# Designing a minibinder against probable prefoldin subunit 6

The target is probable prefoldin subunit 6 from Protostomia.

Target sequence: MGPELLQKKLEEEVEYYKKSQKDLSKTTNLRSQLDGQLNENKVVKEELDLINEENVVYKLIGPALIRQDLEEARQNVNKRVDYIQQEIKRHDNTMEKLEKDSESKRDSIGKLQQQMQQLMMKQMGK

Starting binder: MSRRRKLTPEERRRFQAEADRIAAEVTREALERGAPITRAELAEAFAGLPNGVAVIVEGYVPVKFDQ

Co-folded model of the target and the binder:
Amino acid sequence: MGPELLQKKLEEEVEYYKKSQKDLSKTTNLRSQLDGQLNENKVVKEELDLINEENVVYKLIGPALIRQDLEEARQNVNKRVDYIQQEIKRHDNTMEKLEKDSESKRDSIGKLQQQMQQLMMKQMGK
Amino acid sequence: MSRRRKLTPEERRRFQAEADRIAAEVTREALERGAPITRAELAEAFAGLPNGVAVIVEGYVPVKFDQ
């Protein structure tokens, strides 16, 4: 591989690595937000589990109090918790892939840098 | 008072009807004012009831208004 092609490949791998790191940071932030939402919804679930048929439940929508069926409210919160947990798992899988991609690109960059250094030393010694 | 009092079926119907009446009144008043219902207003409105009323606020943490 000539010096110009080697430099071009190094630049491409570095750019790929930078994008993977940026995507990893973005995905980590989204996962953190989902974790906060999960904790909030788990508190709601725990509070709804303490409510029984001796209570009356309303949902506040704007200025209006709307009668809410307790079992429906529980089911809605459970579905929301399940959805958030699935989203967290999806982001965890994406983070794992990006971490492996980043590690692979880091190794490739290191090898290309060593090849470039050896090639430059060879040309200077001539 | 660690446990809620168990109502007879007739008492429960009356409690639910009274709670619904109060909820409708608070809703009507908030609409006329054009202002949101506050936690203090909910606490005051439901204060006289024999059992607790729970309100699920948008954002999902229920607020209980116990006797």

All structures and changes in binding here are computed, not measured.

## Design 1

Glu29→Arg and Ala40→Glu change two helical binder residues with no steady target contact. The pair likely leaves complex formation unaffected. Neither new side chain engages the target, which probably explains why, and the starting binder remains the baseline.

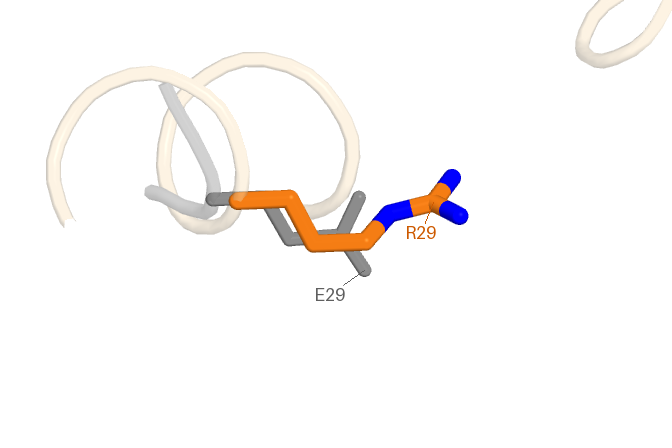
Glu29→Arg, with the old side chain gray and the new one orange; target residues, otherwise blue, are too distant to appear. Only one of the repeated predictions is pictured each time, with dashes for its possible hydrogen bonds; a bond that most other predictions lack is treated as absent in the text.

## Design 2

This design combines Thr27→Ser, Leu31→Arg, Pro50→Glu and Glu58→Gly. In the binder's first helix, Thr27 contacts target Ala64 and Leu65, and Leu31 rests on target Pro63; the two loop residues contribute little contact. Once these are made, the predicted interaction is about the same, so the baseline stays. Ser27 keeps the hydrogen bond to the target's Leu65 backbone and adds one to Pro63, perhaps offsetting lost packing.

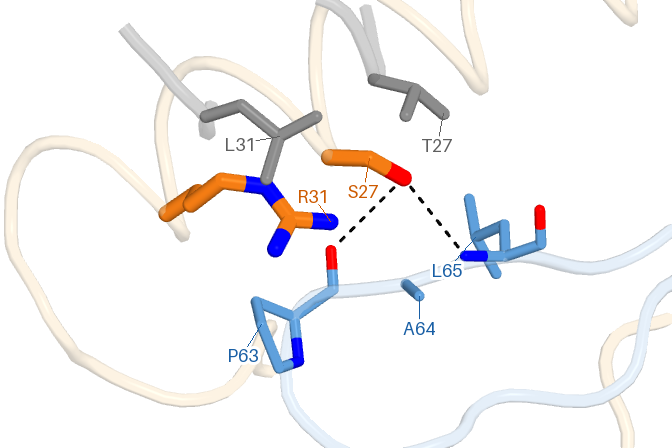
Thr27→Ser and Leu31→Arg beside target Pro63, Ala64 and Leu65.

## Design 3

Next come Arg4→Val, Ala19→Leu, Thr27→Leu and Ile56→Tyr. Binder Ala19 sits against target Val56 and Tyr58, while binder Ile56 pairs its backbone with target Tyr58 and Leu60. With these engineered in, the target is expected to find the binder a far looser partner. No reliable bound structure emerges; larger side chains may crowd the interface, but none can be singled out.

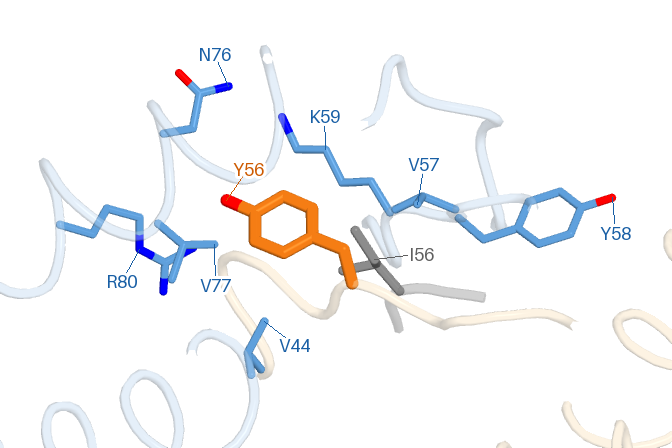
Ile56→Tyr near target Val44, Val57, Lys59 and Val77.

## Design 4

The substitutions are Phe15→Leu, Asp20→Leu, Val26→Ile and Leu42→Ile. Binder Phe15 touches target Val56, Asp20 bonds to target Tyr58 and Arg67, and the other two lean on target Leu65. The set likely disfavors complex formation. The binder cannot be placed with confidence, so the cause stays open.

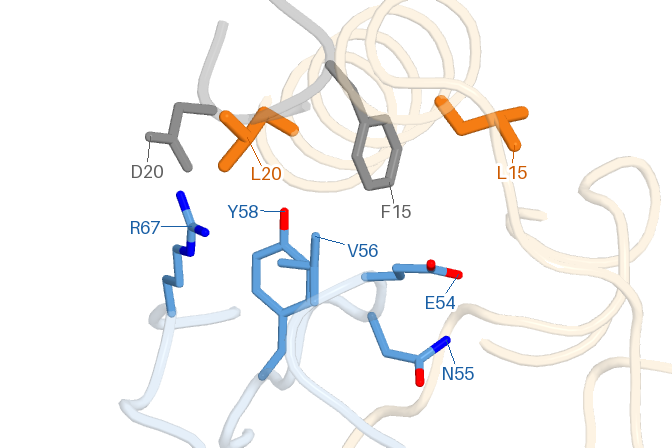
Asp20→Leu and Phe15→Leu with target Val56, Tyr58 and Arg67.

## Design 5

Arg12→Glu, Ala23→Val, Tyr60→Glu and Pro62→Val go in together. Binder Arg12 forms a salt bridge with target Glu54, Ala23 meets target Tyr58 and Leu65, Tyr60 grazes target Val44, and Pro62 lies on target Val44, Glu47 and Leu48. The modelled interaction is severely undermined, with no dependable pose. Adding glutamates near an acidic surface is one plausible cause.

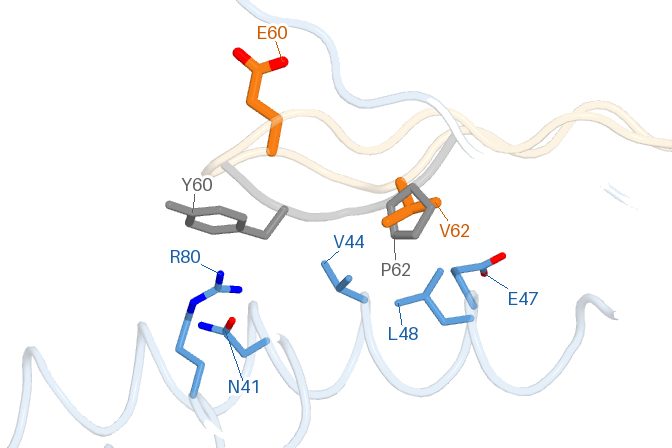
Pro62→Val and Tyr60→Glu near target Val44, Glu47 and Leu48.

## Design 6

Asn51→Pro replaces a binder loop residue that hydrogen-bonds to the backbone of target Glu54, and Tyr60→Ile replaces the ring grazing target Val44. The binder is predicted to become a looser partner. Ile60 now packs against that valine, but Pro51 makes no steady contact and the pose shifts. Proline's inability to donate a hydrogen bond may contribute.

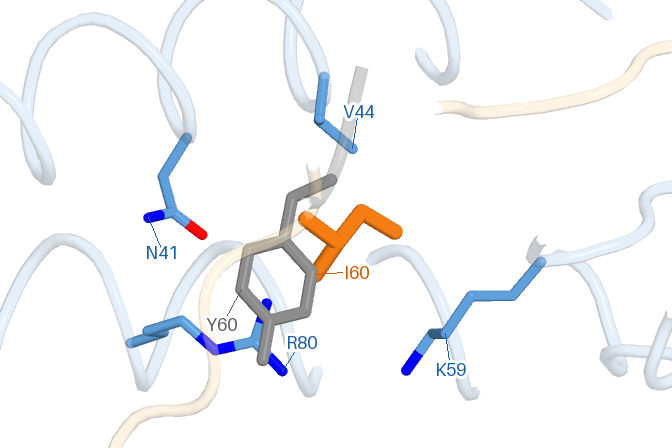
Tyr60→Ile with target Asn41, Val44, Lys59 and Arg80.

## Design 7

Gly59→Asn alters a binder loop residue with no steady contact, and Pro62→Ile alters the second-strand residue lying on target Val44, Glu47 and Leu48. Together they likely favor complex formation by a large margin, and both enter the baseline.

The binder settles into a different pose. Ile62 packs against target Glu47, Leu48 and Ile51, while Asn59 touches target Lys59 and pairs backbones with target Leu60. Unlike proline, isoleucine suits a β-strand and has a backbone NH, so it may help the second strand lie along the target. Neither substitution is tested alone, so the credit stays with the pair.

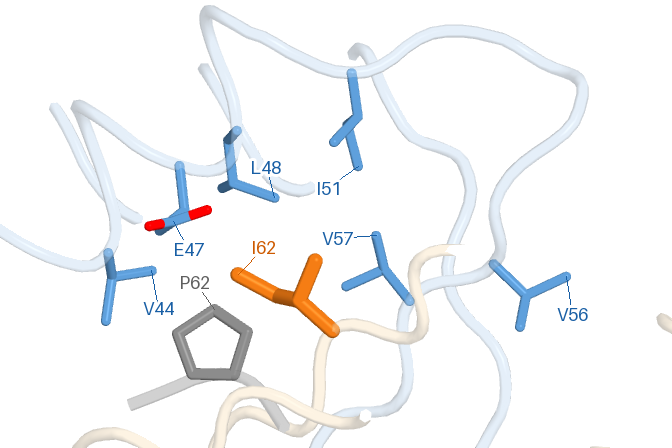
Pro62→Ile among target Val44, Glu47, Leu48 and Ile51.

## Design 8

Gln16→Tyr and Ile37→Val are made on this new baseline. Binder Gln16 hydrogen-bonds to target Arg67 and the backbone of Glu53 and Glu54; binder Ile37 covers target Leu60, Pro63 and Ala64. Once both are made, the predicted interaction is undermined. Of those hydrogen bonds, Tyr16 keeps only the one to Glu54, and Val37 reaches only Leu60. Either loss could matter.

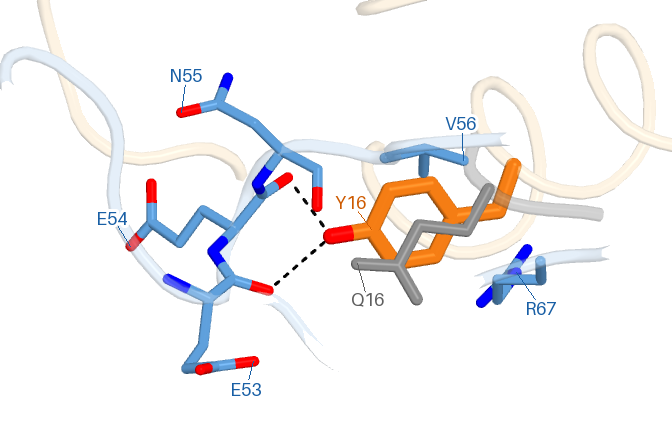
Gln16→Tyr beside target Glu53, Glu54, Val56 and Arg67.

## Design 9

Asp20→Leu returns, this time with Glu58→Asp. Binder Asp20 bonds to target Tyr58 and Arg67, and binder Glu58 touches target Asn41, close to the like-charged Glu40. The target is expected to find this a looser partner. Leu20 loses the salt bridge and side-chain hydrogen bond, and Asp58 remains near Glu40. Binder Gln16 and Ala19 also lose contacts, suggesting that leucine fits this polar spot poorly.

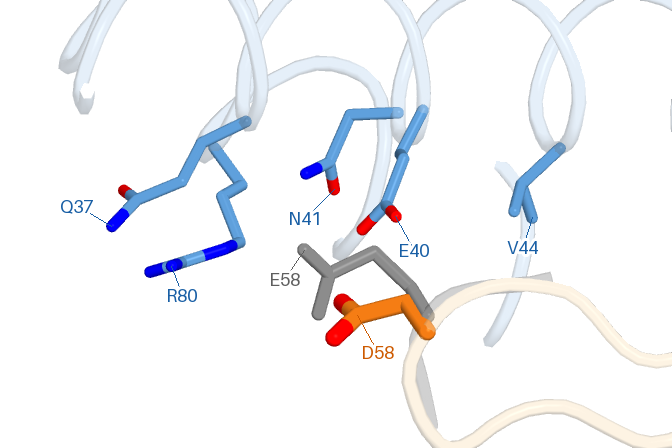
Glu58→Asp near target Glu40 and Asn41.

## Design 10

Asp20→Leu, Ile37→Thr, Leu42→Glu and Ile62→Thr replace binder residues whose target partners include Arg67, Leu60, Leu65 and Leu48, respectively. The combination likely disfavors complex formation strongly. There is no trustworthy pose to inspect, but making three hydrophobic contact residues polar is a reasonable suspect.

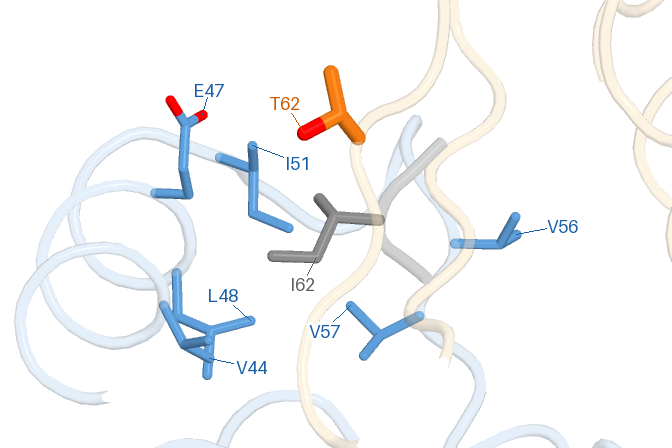
Ile62→Thr laid onto the earlier pose, with target Glu47, Leu48 and Ile51.

## Design 11

Pro36→Tyr changes a binder loop residue skimming target Gly62 and Pro63, and Ile62→Arg changes the one seated on target Glu47, Leu48 and Ile51. The computed interaction is greatly weakened. Tyr36 touches target Gly62, but the pose shifts and Arg62 finds no steady partner. Despite the nearby glutamate, this patch seems to prefer a hydrocarbon side chain.

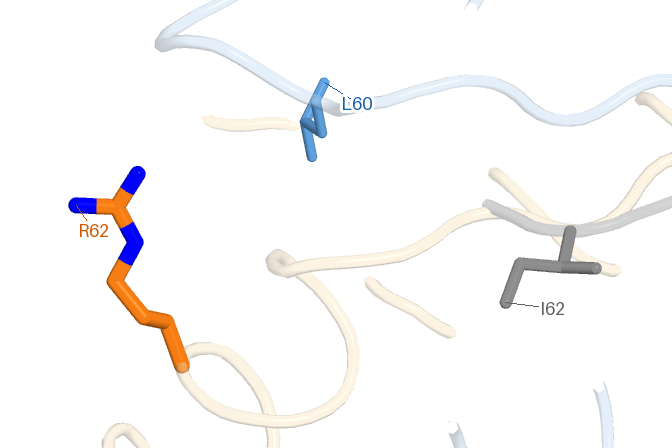
Ile62→Arg with target Leu60, the old binder laid onto the new pose.

## Design 12

Here the substitutions are Arg12→His, Ile37→Leu, Val57→Ala and Tyr60→Phe. Binder Arg12 contacts target Glu53 and Glu54, Ile37 the region around target Pro63, and Val57 target Glu40, Val43 and Val44. Binder Tyr60 now sits among target Val44, Val57, Lys59 and Val77.

The binder is predicted to be an essentially unchanged partner, and the baseline stays. Phe60 keeps the same contacts, so the hydroxyl looks dispensable. Leu37 and Ala57 touch less, perhaps balanced by a new salt bridge from binder Arg39 to target Glu40.

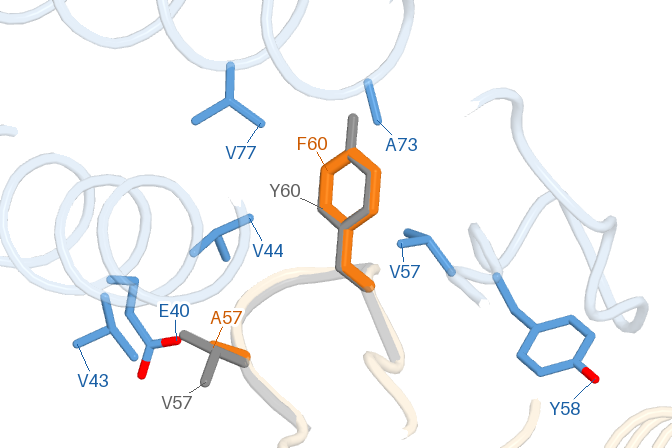
Tyr60→Phe and Val57→Ala with target Val43, Val44, Val57 and Val77.

## Design 13

Asp20→Gly, Ala23→Ser, Val57→Ser and Val63→Ala come next. Binder Asp20, Ala23 and Val63 all contact target Tyr58, while binder Val57 lies on the helix bearing target Val43. The set likely leaves complex formation about unaffected and is not kept.

Gly20 and Ala63 lose side-chain contacts but retain their backbone hydrogen bonds, and Ser23 packs as before. The salt bridge to target Arg67 therefore appears nonessential; any trouble with Leu20 may come from its nonpolar bulk.

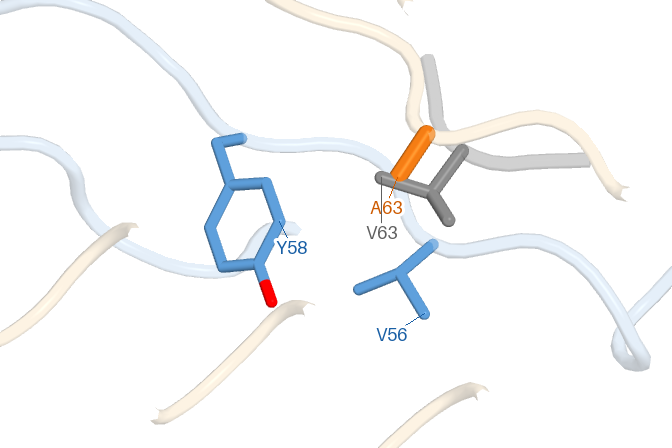
Val63→Ala beside target Val56 and Tyr58.

## Design 14

This design carries Ile37→Leu, Arg39→Leu, Ile62→Glu and Phe65→Val. Binder Ile37 and Ile62 cover the patches around target Pro63 and Leu48, Arg39 brushes target Glu40, and Phe65 rests on target Glu54, Asn55 and Val56. Once these are made, the predicted interaction is badly undermined. The pose shifts, Leu37 moves to target Leu65, and the other three make no steady contact. Repulsion between binder Glu62 and target Glu47 could contribute.

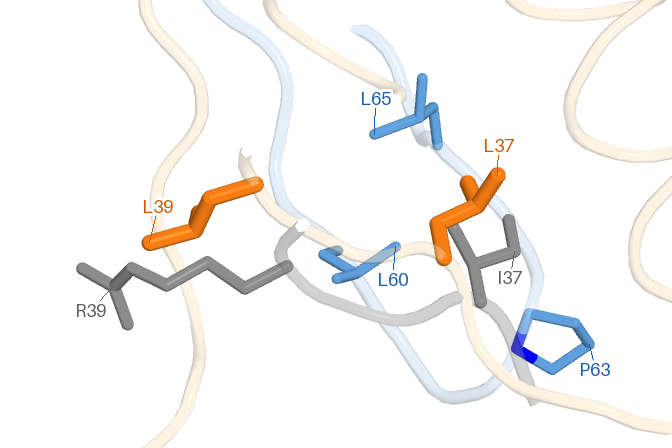
Ile37→Leu and Arg39→Leu with target Leu60, Pro63 and Leu65, the old binder laid onto the new pose.

## Design 15

Glu58→Lys reverses the binder charge next to target Glu40, and Tyr60→Ile replaces the ring lying between target Val44 and Val77. The target is expected to find this much the same partner, so neither is kept. Lys58 forms a salt bridge with target Glu40, while Ile60 no longer reaches target Val57 or Val77. The effects may cancel, or both may be small.

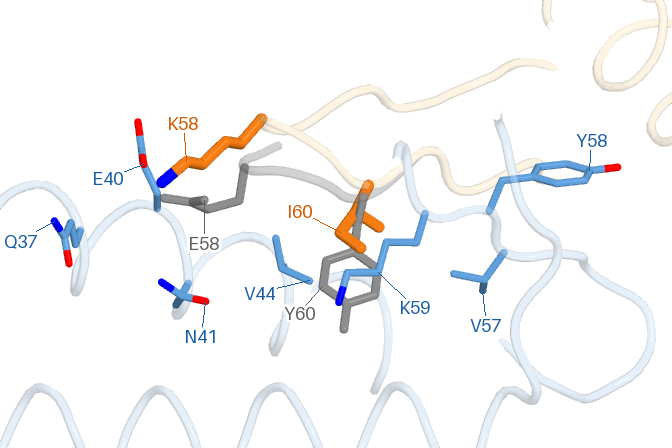
Tyr60→Ile and Glu58→Lys near target Glu40, Val44 and Lys59.

## Design 16

Glu58→Tyr is paired with Val63→His. Binder Glu58 touches target Asn41; binder Val63 pairs backbones with target Val56 and packs against it and Tyr58. The pair likely disfavors complex formation heavily. In the shifted pose, His63 has no steady contact and the new tyrosine only grazes target Leu60. Since alanine is tolerated at binder position 63, histidine may be too bulky or polar to preserve strand pairing.

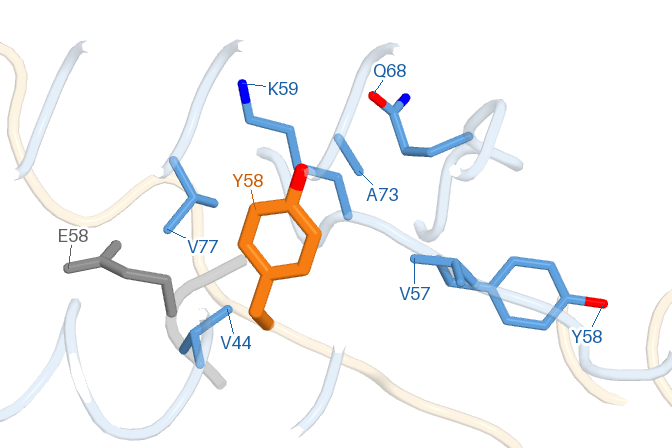
Glu58→Tyr with target Val44, Lys59 and Val77, the old binder laid onto the new pose.

## Design 17

Thr27→Ala and Lys64→Phe replace binder residues that hydrogen-bond to the target's Leu65 backbone and form a salt bridge with target Glu47, respectively. With both made, the modelled interaction is weakened. Ala27 makes only glancing contact and Phe64 leans on target Ile51, which apparently does not repay the lost polar bonds.

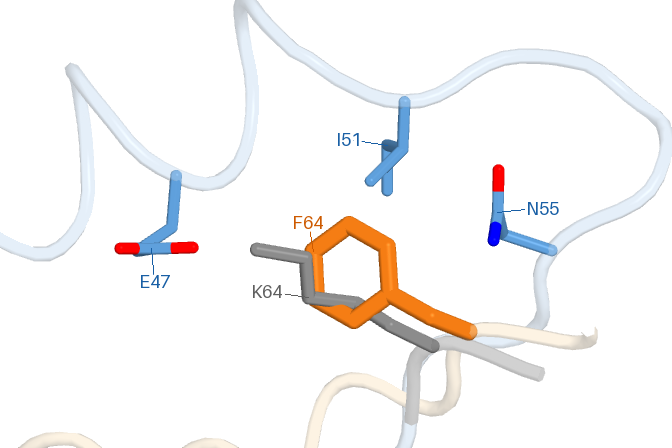
Lys64→Phe beside target Glu47, Ile51 and Asn55.

## Design 18

Lys64→Ile and Phe65→His change the binder's partner for target Glu47 and its ring over target Glu54, Asn55 and Val56. The result is predicted to be a looser partner. Both new side chains hardly reach the target, and binder Val61, Ile62 and Val63 each lose some packing, suggesting that the strand sits less snugly.

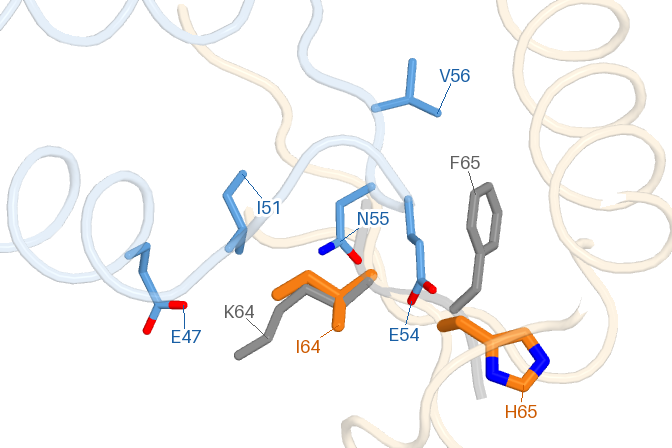
Lys64→Ile and Phe65→His near target Glu47, Glu54, Asn55 and Val56.

## Design 19

The substitutions are Leu31→Arg, Pro36→Asp, Glu58→Gly and Tyr60→Trp. Binder Leu31 and Pro36 lie by target Pro63, Glu58 sits near target Glu40, and Tyr60 contacts target Val44, Val57, Lys59 and Val77. The set likely favors complex formation, and all four are kept.

Trp60 retains the tyrosine's contacts and extends to target Gln68 and Ala73. Gly58 removes a like-charge pairing, Arg31 stays on target Pro63, and Asp36 meets target Gly62. The larger ring and reduced repulsion are plausible reasons, though no design isolates either.

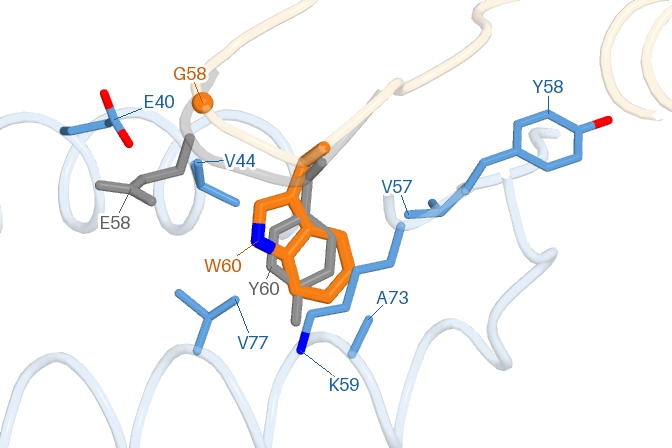
Tyr60→Trp and Glu58→Gly with target Glu40, Val44, Ala73 and Val77.

## What the predictions favor

Design 19 is the best overall, predicted to bind far better than the start. It carries Leu31→Arg, Pro36→Asp, Glu58→Gly, Gly59→Asn, Tyr60→Trp and Pro62→Ile.

Final binder: MSRRRKLTPEERRRFQAEADRIAAEVTREARERGADITRAELAEAFAGLPNGVAVIVGNWVIVKFDQ

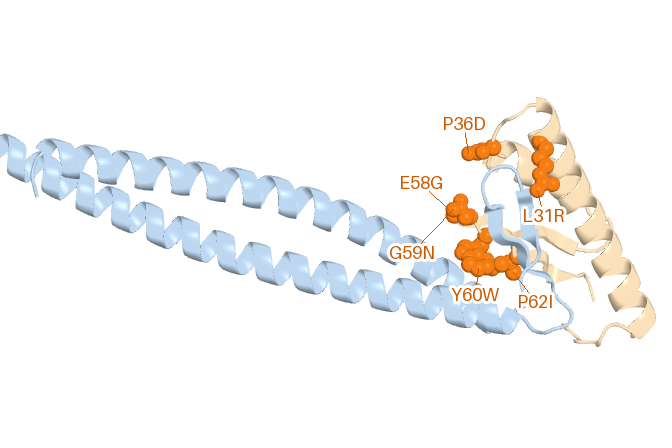
The final complex, with the target pale blue, the binder pale orange and side chains that differ from the start as orange spheres.

The predictions favor a binder whose residues 59, 61 and 63 pair backbones with target Leu60, Tyr58 and Val56. Along that binder segment they favor a large aromatic at 60, isoleucine at 62 against target Leu48 and Ile51, a small nonpolar residue at 63, lysine at 64 for target Glu47, and phenylalanine at 65.

The binder's first helix adds hydrogen bonds from Gln16, Asp20 and Thr27, with small residues at 19 and 23 against target Tyr58. Hydrophobic binder residues 37, 42 and 46 cover target Leu60, Pro63 and Leu65.

Designs are predicted to fare worse with charged or polar residues at binder position 62, histidine at 63, leucine at 20, or a hydrophobic replacement for Lys64. Every design changes several residues at once, so these preferences remain inferences.